# Exploring a nanobody interface with a DUF3783 protein

The target is a DUF3783 domain-containing protein from Eubacteriales bacteria, possibly a single domain of it.

Target sequence: MQKTSILLMHCKEMEKQQKIRKLCQRFGMECRMLTEKDGKEELGVLCATYPVAVGKHEMPPFAWQMPELLVFSGLQENSLQLFLAAYREAQIEQIPLKAIVTPHNISWSIYELSRELASEHAAMHP

Starting nanobody: QVQLQESGGGLVQAGGSLRLSCAASGSIFRRLYVGWYRQAPGKQRELLASIDSDGYTDYADSVKDRFTISRDNAKNTVYLQINSLKPEDTAVYYCNSLIISEGGRLGFYWGQGTQVTVSS

Predicted structure:
């Protein structure tokens, strides 16, 4: 099983998106753009860890809009810290919703992950 | 939910020492970075020392020769040893940590702070 470092990204601003893509190239990361069409897709499928979904997932609401988000997979901890530092040095506007693919969340859909991240973010800023 | 708790503050005479602790609890997958900060009344919060997941440390010039950051991975705790304390070190001391939760959220978390008061 090959392990590839991947960034899943949803970002609507084209200049910001291009800066993040260039950063991924520097770190040898595969960068995959997400849209609302990906909402029910599992993280493990999106990151090519396995070819087909292992769970059953609800459809996002019709009007659901994916928030800006960054989801990292397969990056060593040291490389992740360097990536985040380089992100800051490049003065790229922050995307507050960030996650790592873990054994716990790999079978979540991107919609389920985004909802959890948004819920945790709101709880930290009541 | 991830929580950070500082401890080890208190009242100490000038020239004394304290060891501050920052313990992390909750649904933690990984702890990547810890920084120690302080904030005196009416002043901005300032970064004093940091340690990353590889053990690399960094210090503010104002405390470089008196403060030491270290960690104990077995206890999931980071320490700040603060020596040769001066009245101007009086402040609330905070830890901040870059943490991956079990749900995968990557974020910075703050503790509630521990008071250090240095008398002359």
């Amino acid at each position: 099983m090959q392990k590839t470092s991947i960034l899943l990204m949803h970002c609507k601003e084209m200049e910001k998106q291009q800066k993040i893509r260039k950063l991924c190239q520097r770190f040898g990361m595969e960068c995959r753009m997400l849209t609302e069409k990906d909402g029910k897709e599992e993280l493990g499928v999106l990151c090519a860890t396995y070819p087909v979904a292992v769970g059953k997932h609800e459809m996002p609401p019709f009007a659901w809009q994916m928030p800006e988000l960054l989801v990292f997979s397969g990056l060593q901890e040291n490389s992740l810290q360097l990536f985040l530092a380089a992100y800051r040095e490049a003065q790229i506007e922050q995307i507050p919703l960030k996650a790592i693919v873990t054994p716990h969340n790999i079978s979540w859909s991107i919609y389920e992950l985004s909802r959890e991240l948004a819920s945790e973010h709101a709880a930290m800023h009541p | 939910q991830v929580q950070l708790q500082e401890s080890g503050g208190g009242l100490v005479q000038a020239g004394g020492s304290l060891r501050l602790s920052c313990a992390a609890s909750g649904s933690i997958f990984r702890r990547l970075y810890v920084g120690w900060y302080r904030q005196a009344p009416g002043k901005q919060r300032e970064l004093l020392a940091s340690i990353d997941s590889d053990g690399y440390t960094d210090y503010a010039d104002s405390v470089k020769d008196r403060f030491t950051i270290s960690r104990d991975n077995a206890k999931n705790t980071v320490y700040l040893q603060i020596n040769s304390l001066k009245p101007e070190d009086t402040a609330v001391y905070y830890c901040n940590s870059l943490i991956i939760s079990e749900g995968g959220r990557l974020g910075f978390y703050w503790g509630q702070g521990t008071q250090v008061t240095v008398s002359s």

The target site includes a strand (Lys98 to Ile100) and two helical stretches (Glu77 to Arg88 and Leu113 to Met124). Numbering is sequential along each chain, without an antibody scheme.

All structures and binding effects here are computed, and confirming them would take experiments. Each variant is built from, and compared with, the best design so far, called the reference.

## S101Y

Problem: What does S101Y, a larger side chain in the nanobody's CDR3 loop, do?

Solution: It brings a predicted gain and becomes the reference. Serine only grazes target Glu120, whereas tyrosine rests against target Met124, plausibly burying more nonpolar surface.

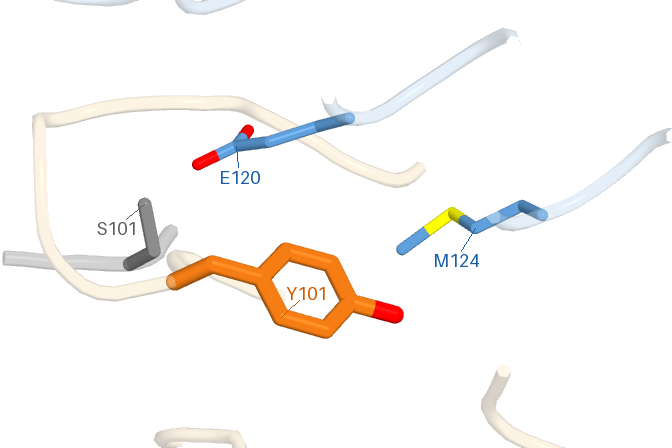
S101Y near target Glu120 and Met124, with the old side chain gray, the new one orange and target residues blue. Only one of the repeated predictions is pictured each time, with dashes for its possible hydrogen bonds; the text goes by what most predictions agree on, which may be fewer bonds.

## Y33F/Y101E

Problem: How does Y33F/Y101E, removing a CDR1 hydroxyl and adding a CDR3 acid, fare?

Solution: The modelled interaction gets weaker. Phe33 still meets target Gln81 but loses tyrosine's hydrogen bond to it and its packing against target Glu77 and Asn78. Glu101 trades contact with target Met124 for possible repulsion from Glu120. Either mutation could be responsible.

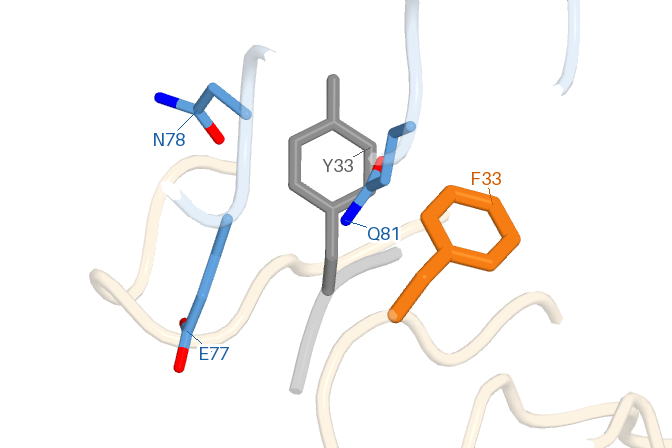
Y33F beside target Glu77, Asn78 and Gln81.

## R105L/L106R

Problem: What happens when R105L/L106R swaps two CDR3 neighbours?

Solution: The predicted loss is large, and no reliable binding pose emerges. In the reference, Arg105 lies along target Leu117, Glu120 and Met124, while Leu106 fills a mostly nonpolar pocket formed by target Phe72, Leu80, Lys98, Ala99 and Ile100. A charge there is probably costly, though this pair cannot isolate it.

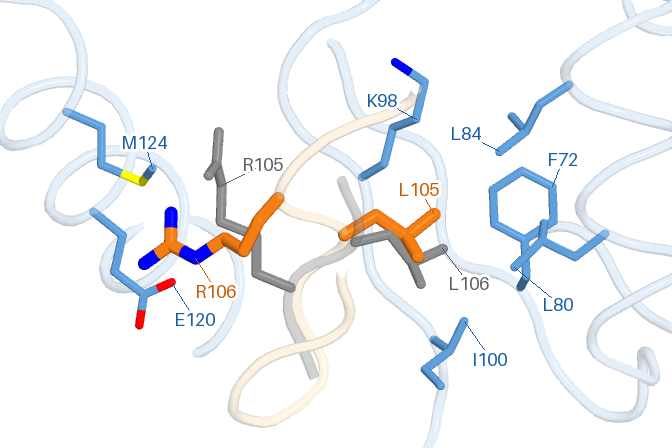
R105L/L106R with target Phe72, Leu80, Ile100, Glu120 and Met124.

## L106M

Problem: How does L106M, which keeps the position nonpolar, compare?

Solution: This variant is less likely to bind, by the model. Methionine retains the backbone hydrogen bond with target Lys98 and reaches Leu84, but gives up target Ile100. Its flexible chain may fit the pocket less snugly.

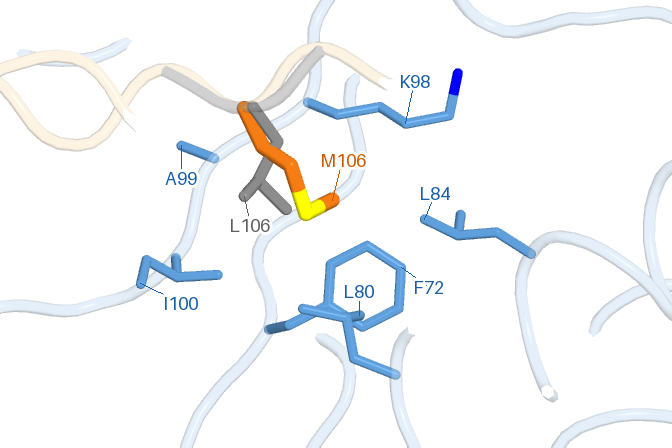
L106M among target Phe72, Leu80, Leu84 and Ile100.

## Y33F/S53L

Problem: What comes of Y33F/S53L, which makes CDR1 and CDR2 less polar?

Solution: The predicted effect is negative. Ser53's hydrogen bonds to target Glu77 give way to simple packing, and Phe33 only brushes target Gln81. This polar patch seems to prefer partners that can hydrogen bond.

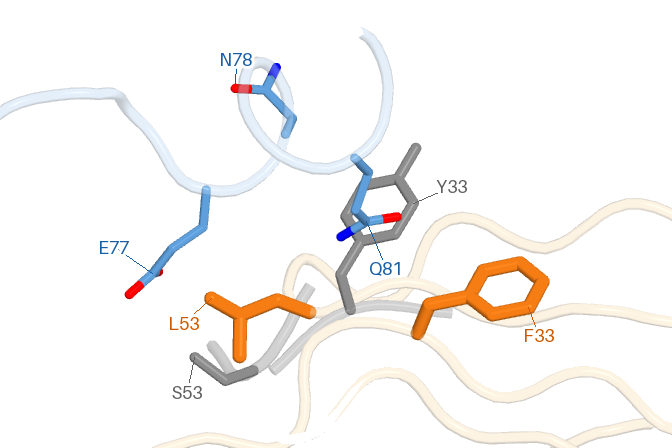
Y33F/S53L near target Glu77, Asn78 and Gln81.

## Y33F/L98Y

Problem: Does Y33F/L98Y, with a new ring in CDR3, help or hurt?

Solution: The result is a predicted loss. Tyr98 leaves target Leu80 for Leu84 and hydrogen bonds to target Arg88, while Phe33 again lacks the bond to target Gln81. All three Y33F variants fall behind, suggesting that the hydroxyl matters, although none tests it alone.

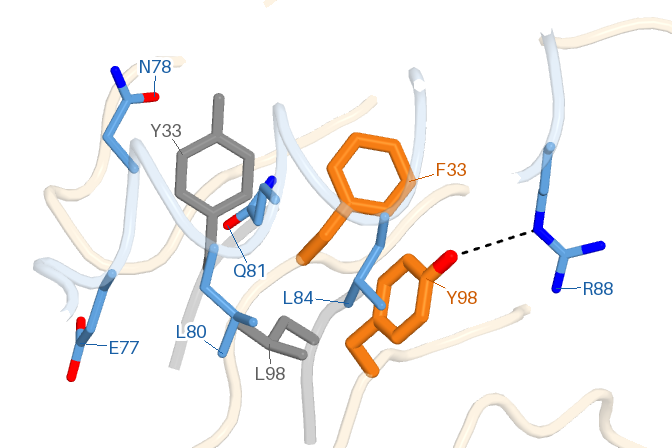
Y33F/L98Y with target Leu80, Gln81, Leu84 and Arg88.

## D52L/L98V

Problem: What follows when D52L/L98V removes a CDR2 charge and shortens a CDR3 side chain?

Solution: Modelled binding weakens. Leu52 removes a like-charge pairing with target Glu77 and meets Asn78 and Gln81, but Val98 loses target Leu80. The pose shifts, and binder Tyr33 leaves target Glu77 and Asn78, which may outweigh any electrostatic relief.

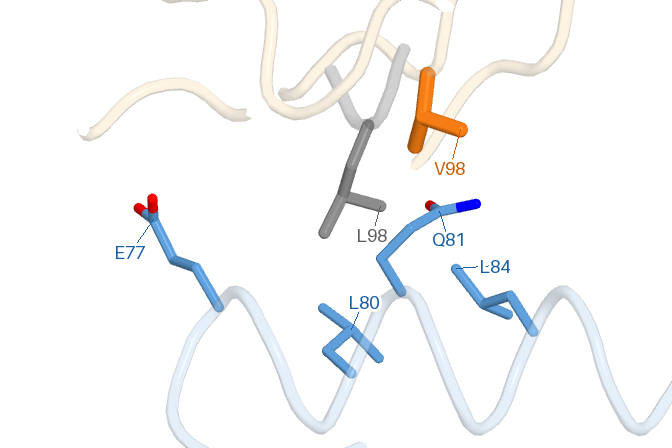
L98V near target Leu80, Gln81 and Leu84.

## R105Y/F108M

Problem: How does CDR3 respond to R105Y/F108M, gaining one ring and losing another?

Solution: The predicted gain is large, making this the reference. Tyr105 keeps arginine's contacts with target Leu117 and Glu120, and adds a hydrogen bond to His121 and a backbone one to Glu120. Met108 holds target Gln81 and Leu84 while releasing Ala85. Both may fit their helices better, but their shares cannot be separated here.

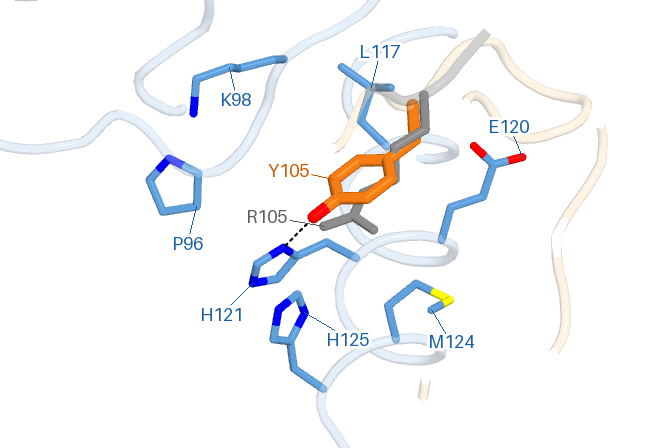
R105Y beside target Leu117, Glu120, His121 and Met124.

## L106I

Problem: Does L106I, exchanging leucine for its isomer, matter?

Solution: The modelled interaction gets much weaker. Local contacts do not explain it, since isoleucine keeps leucine's partners and adds target Ile100. Binder Tyr33, however, loses target Glu77 and Asn78, so branching nearer the backbone may alter how the nanobody sits.

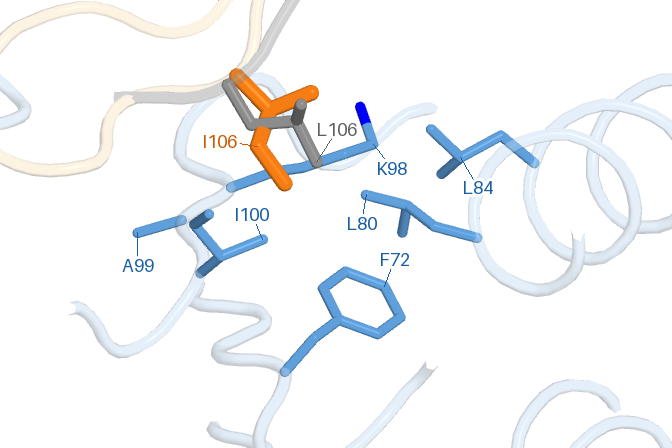
L106I among target Phe72, Leu80, Lys98 and Ile100.

## Y105D

Problem: What does Y105D, putting a small acid in place of a ring, do?

Solution: It causes a large predicted loss. Aspartate still touches target Leu117 and Glu120 but forfeits both packing and hydrogen bonding with His121. Its negative charge probably also repels Glu120.

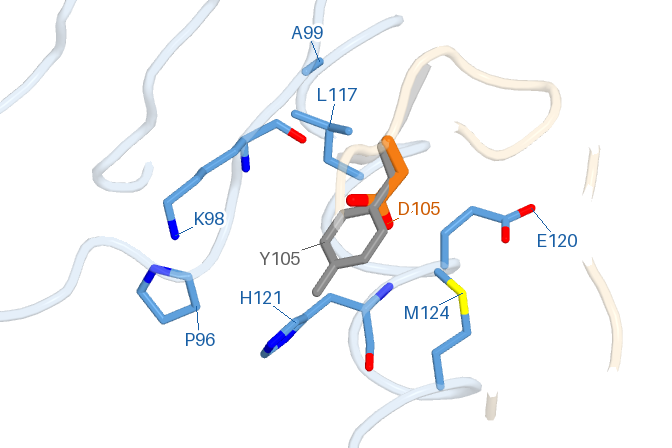
Y105D near target Leu117, Glu120 and His121.

## F29Y/Y101S

Problem: How does F29Y/Y101S, adding a CDR1 hydroxyl and restoring the original CDR3 serine, fare?

Solution: The predicted effect is positive, and both mutations enter the reference. Binder position 29 has no stable target contact before or after. Ser101 keeps target Glu120 but releases Met124, which binder Tyr105 now touches. That may make a ring at 101 dispensable, but the contacts do not clearly explain the gain.

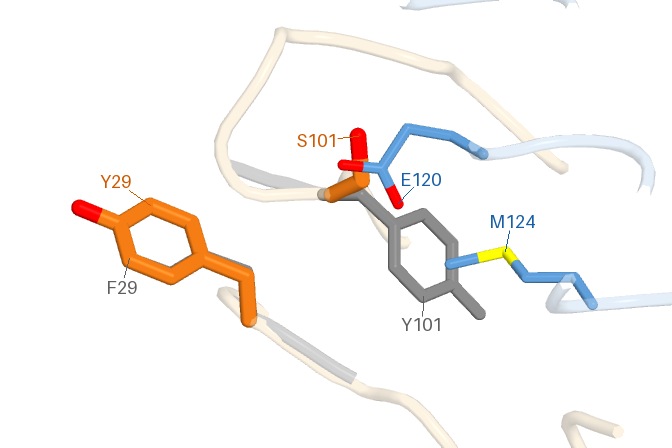
F29Y/Y101S with target Glu120 and Met124.

## L106I/M108T

Problem: What is the effect of L106I/M108T, two beta-branched residues in CDR3?

Solution: The variant is far less likely to bind, by the model. Ile106 preserves the pocket contacts, but the short, polar Thr108 hardly reaches target Gln81 and Leu84. Binder Tyr37 also loses its hydrogen bond to target Gln81. Both mutations may contribute.

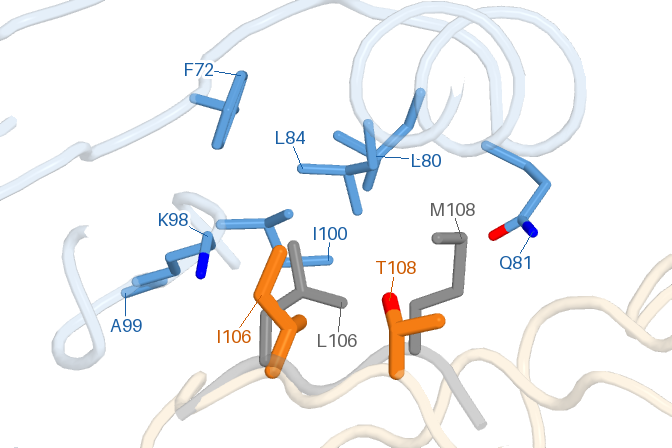
L106I/M108T with target Phe72, Leu80, Gln81 and Leu84.

## S27H/L106I

Problem: Where does S27H/L106I, changing CDR1 and CDR3 together, lead?

Solution: Predicted binding is about unchanged, so the reference stays. His27 settles against target Ala123 and Met124, where serine only skimmed Met124. Ile106 loses target Phe72, Leu80 and Ile100. The new helix contacts may offset the poorer pocket fit.

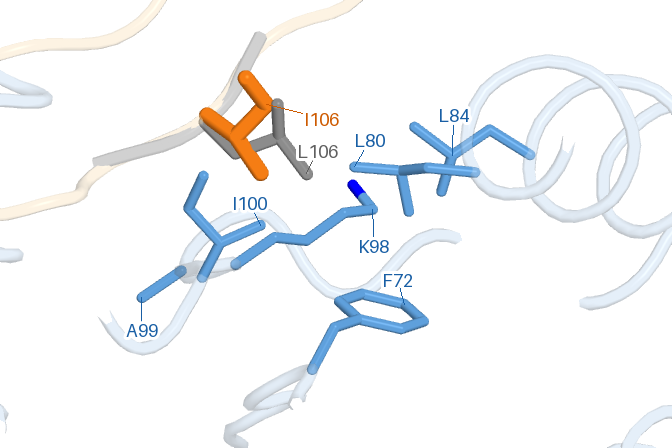
L106I with target Phe72, Leu80, Lys98 and Ala99.

## Y33I/Y105R

Problem: What happens when Y33I/Y105R replaces two tyrosines?

Solution: The modelled interaction weakens sharply. Ile33 keeps target Gln81 but drops Glu77 and Asn78, while Arg105 lacks tyrosine's packing and hydrogen bond with target His121. Contacts thin on both helices, so neither mutation can take all the blame.

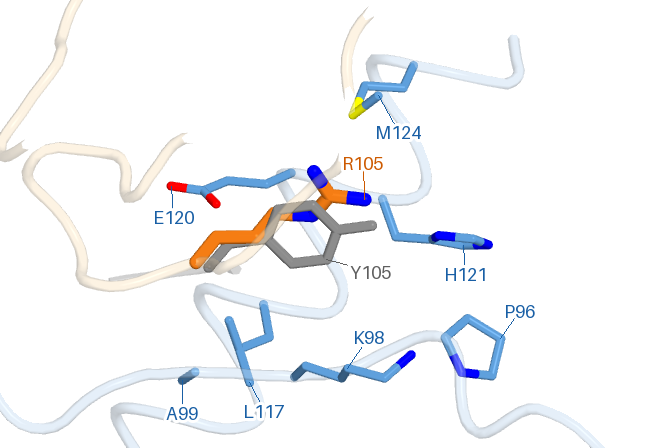
Y105R beside target Leu117, Glu120, His121 and Met124.

## L106K

Problem: How does L106K, introducing a positive charge, compare?

Solution: The predicted effect is strongly negative. Lysine loses the pocket packing and the backbone bond with target Lys98, merely grazing Leu80 and Leu84 in a shifted pose. The cost of burying a charge is a likely cause.

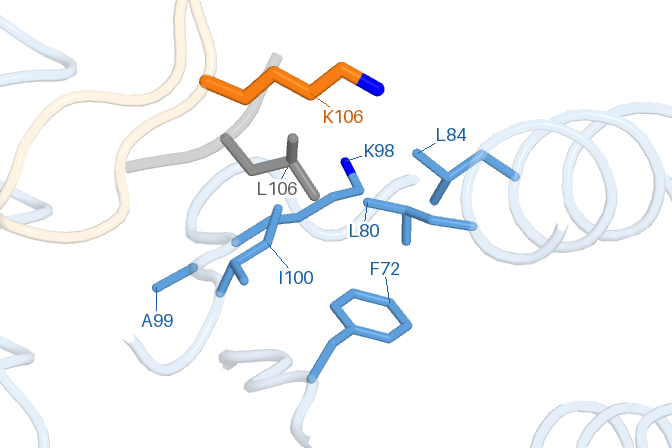
L106K with target Phe72, Leu80, Leu84 and Lys98.

## M108F

Problem: What does M108F, a return to the starting phenylalanine, do?

Solution: A large predicted loss follows. Phe108 leaves target Gln81 and Leu84 and only brushes Met124, while binder Tyr33 loses target Glu77 and Asn78. This single mutation shows that methionine matters in this reference, perhaps because it adapts to the helix better than a rigid ring.

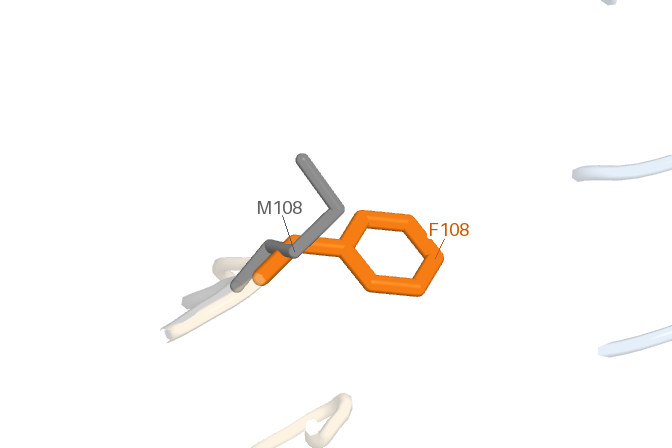
M108F, with the old binder overlaid on the new pose and no target residue near enough to draw.

## L98T/M108V

Problem: How does L98T/M108V, shortening two CDR3 side chains, turn out?

Solution: Binding becomes much less likely, by the model. Thr98 loses leucine's hold on target Leu80 and Gln81, Val108 leaves target Gln81 and Leu84, and the pose moves. These residues may be too short to brace that helix.

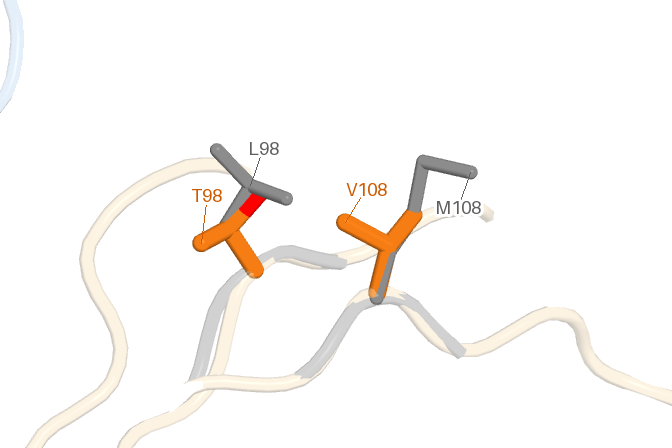
L98T/M108V, with the old binder superimposed on the new pose and no target residue within drawing range.

## L106I with Tyr29 and Ser101

Problem: How does L106I alone behave in the current reference?

Solution: It gives a predicted loss. Isoleucine keeps the backbone bond with target Lys98 and most pocket contacts but misses Phe72. The contacts it loses differ between variants, so a subtle shape mismatch seems likelier than any single missing contact.

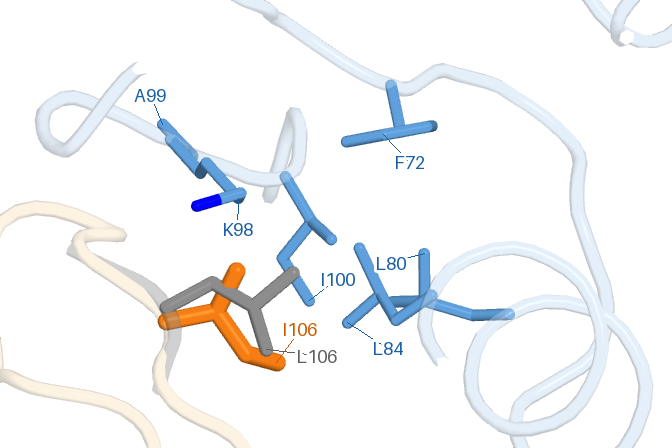
L106I among target Phe72, Leu80, Ala99 and Ile100.

## What this target wants from a binder

The best design carries F29Y/R105Y/F108M, with a large predicted gain over the start and a confidently modelled interface.

Final nanobody: QVQLQESGGGLVQAGGSLRLSCAASGSIYRRLYVGWYRQAPGKQRELLASIDSDGYTDYADSVKDRFTISRDNAKNTVYLQINSLKPEDTAVYYCNSLIISEGGYLGMYWGQGTQVTVSS

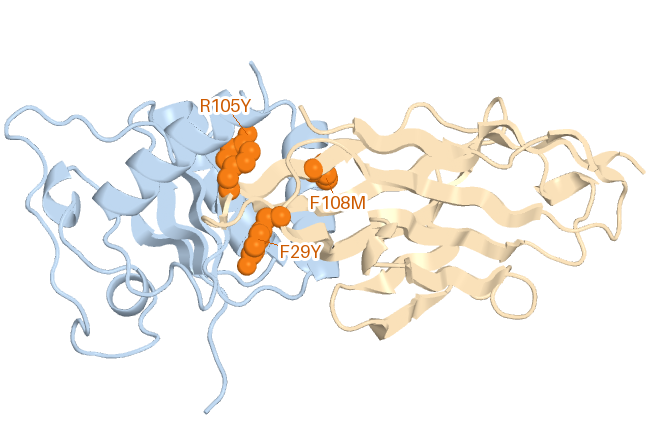
The final complex, with the target pale blue, the binder pale orange and side chains that differ from the start as orange spheres.

The predictions favor a CDR3 that pairs with the target strand, through backbone hydrogen bonds from binder Gly104 and Leu106 to target Ile100 and Lys98, respectively. At 106 they favor leucine for the nonpolar pocket. At 105 they favor tyrosine, which lies along one helix and hydrogen bonds to target His121. Against the other helix, they favor nonpolar side chains with enough reach: Leu98 and the flexible Met108.

Around target Glu77 and Gln81, the model prefers polar partners. Binder Tyr33, Ser53, Asn96 and framework Tyr37 supply hydrogen bonds there, though none is tested alone. The preference at binder position 101 appears to depend on context, and Tyr29's role is unexplained.

The predictions argue against charge or altered shape at binder position 106, an acid near target Glu120, shorter residues at 98 and 108, restoring phenylalanine at 108, and removing the hydroxyls at 33 and 53.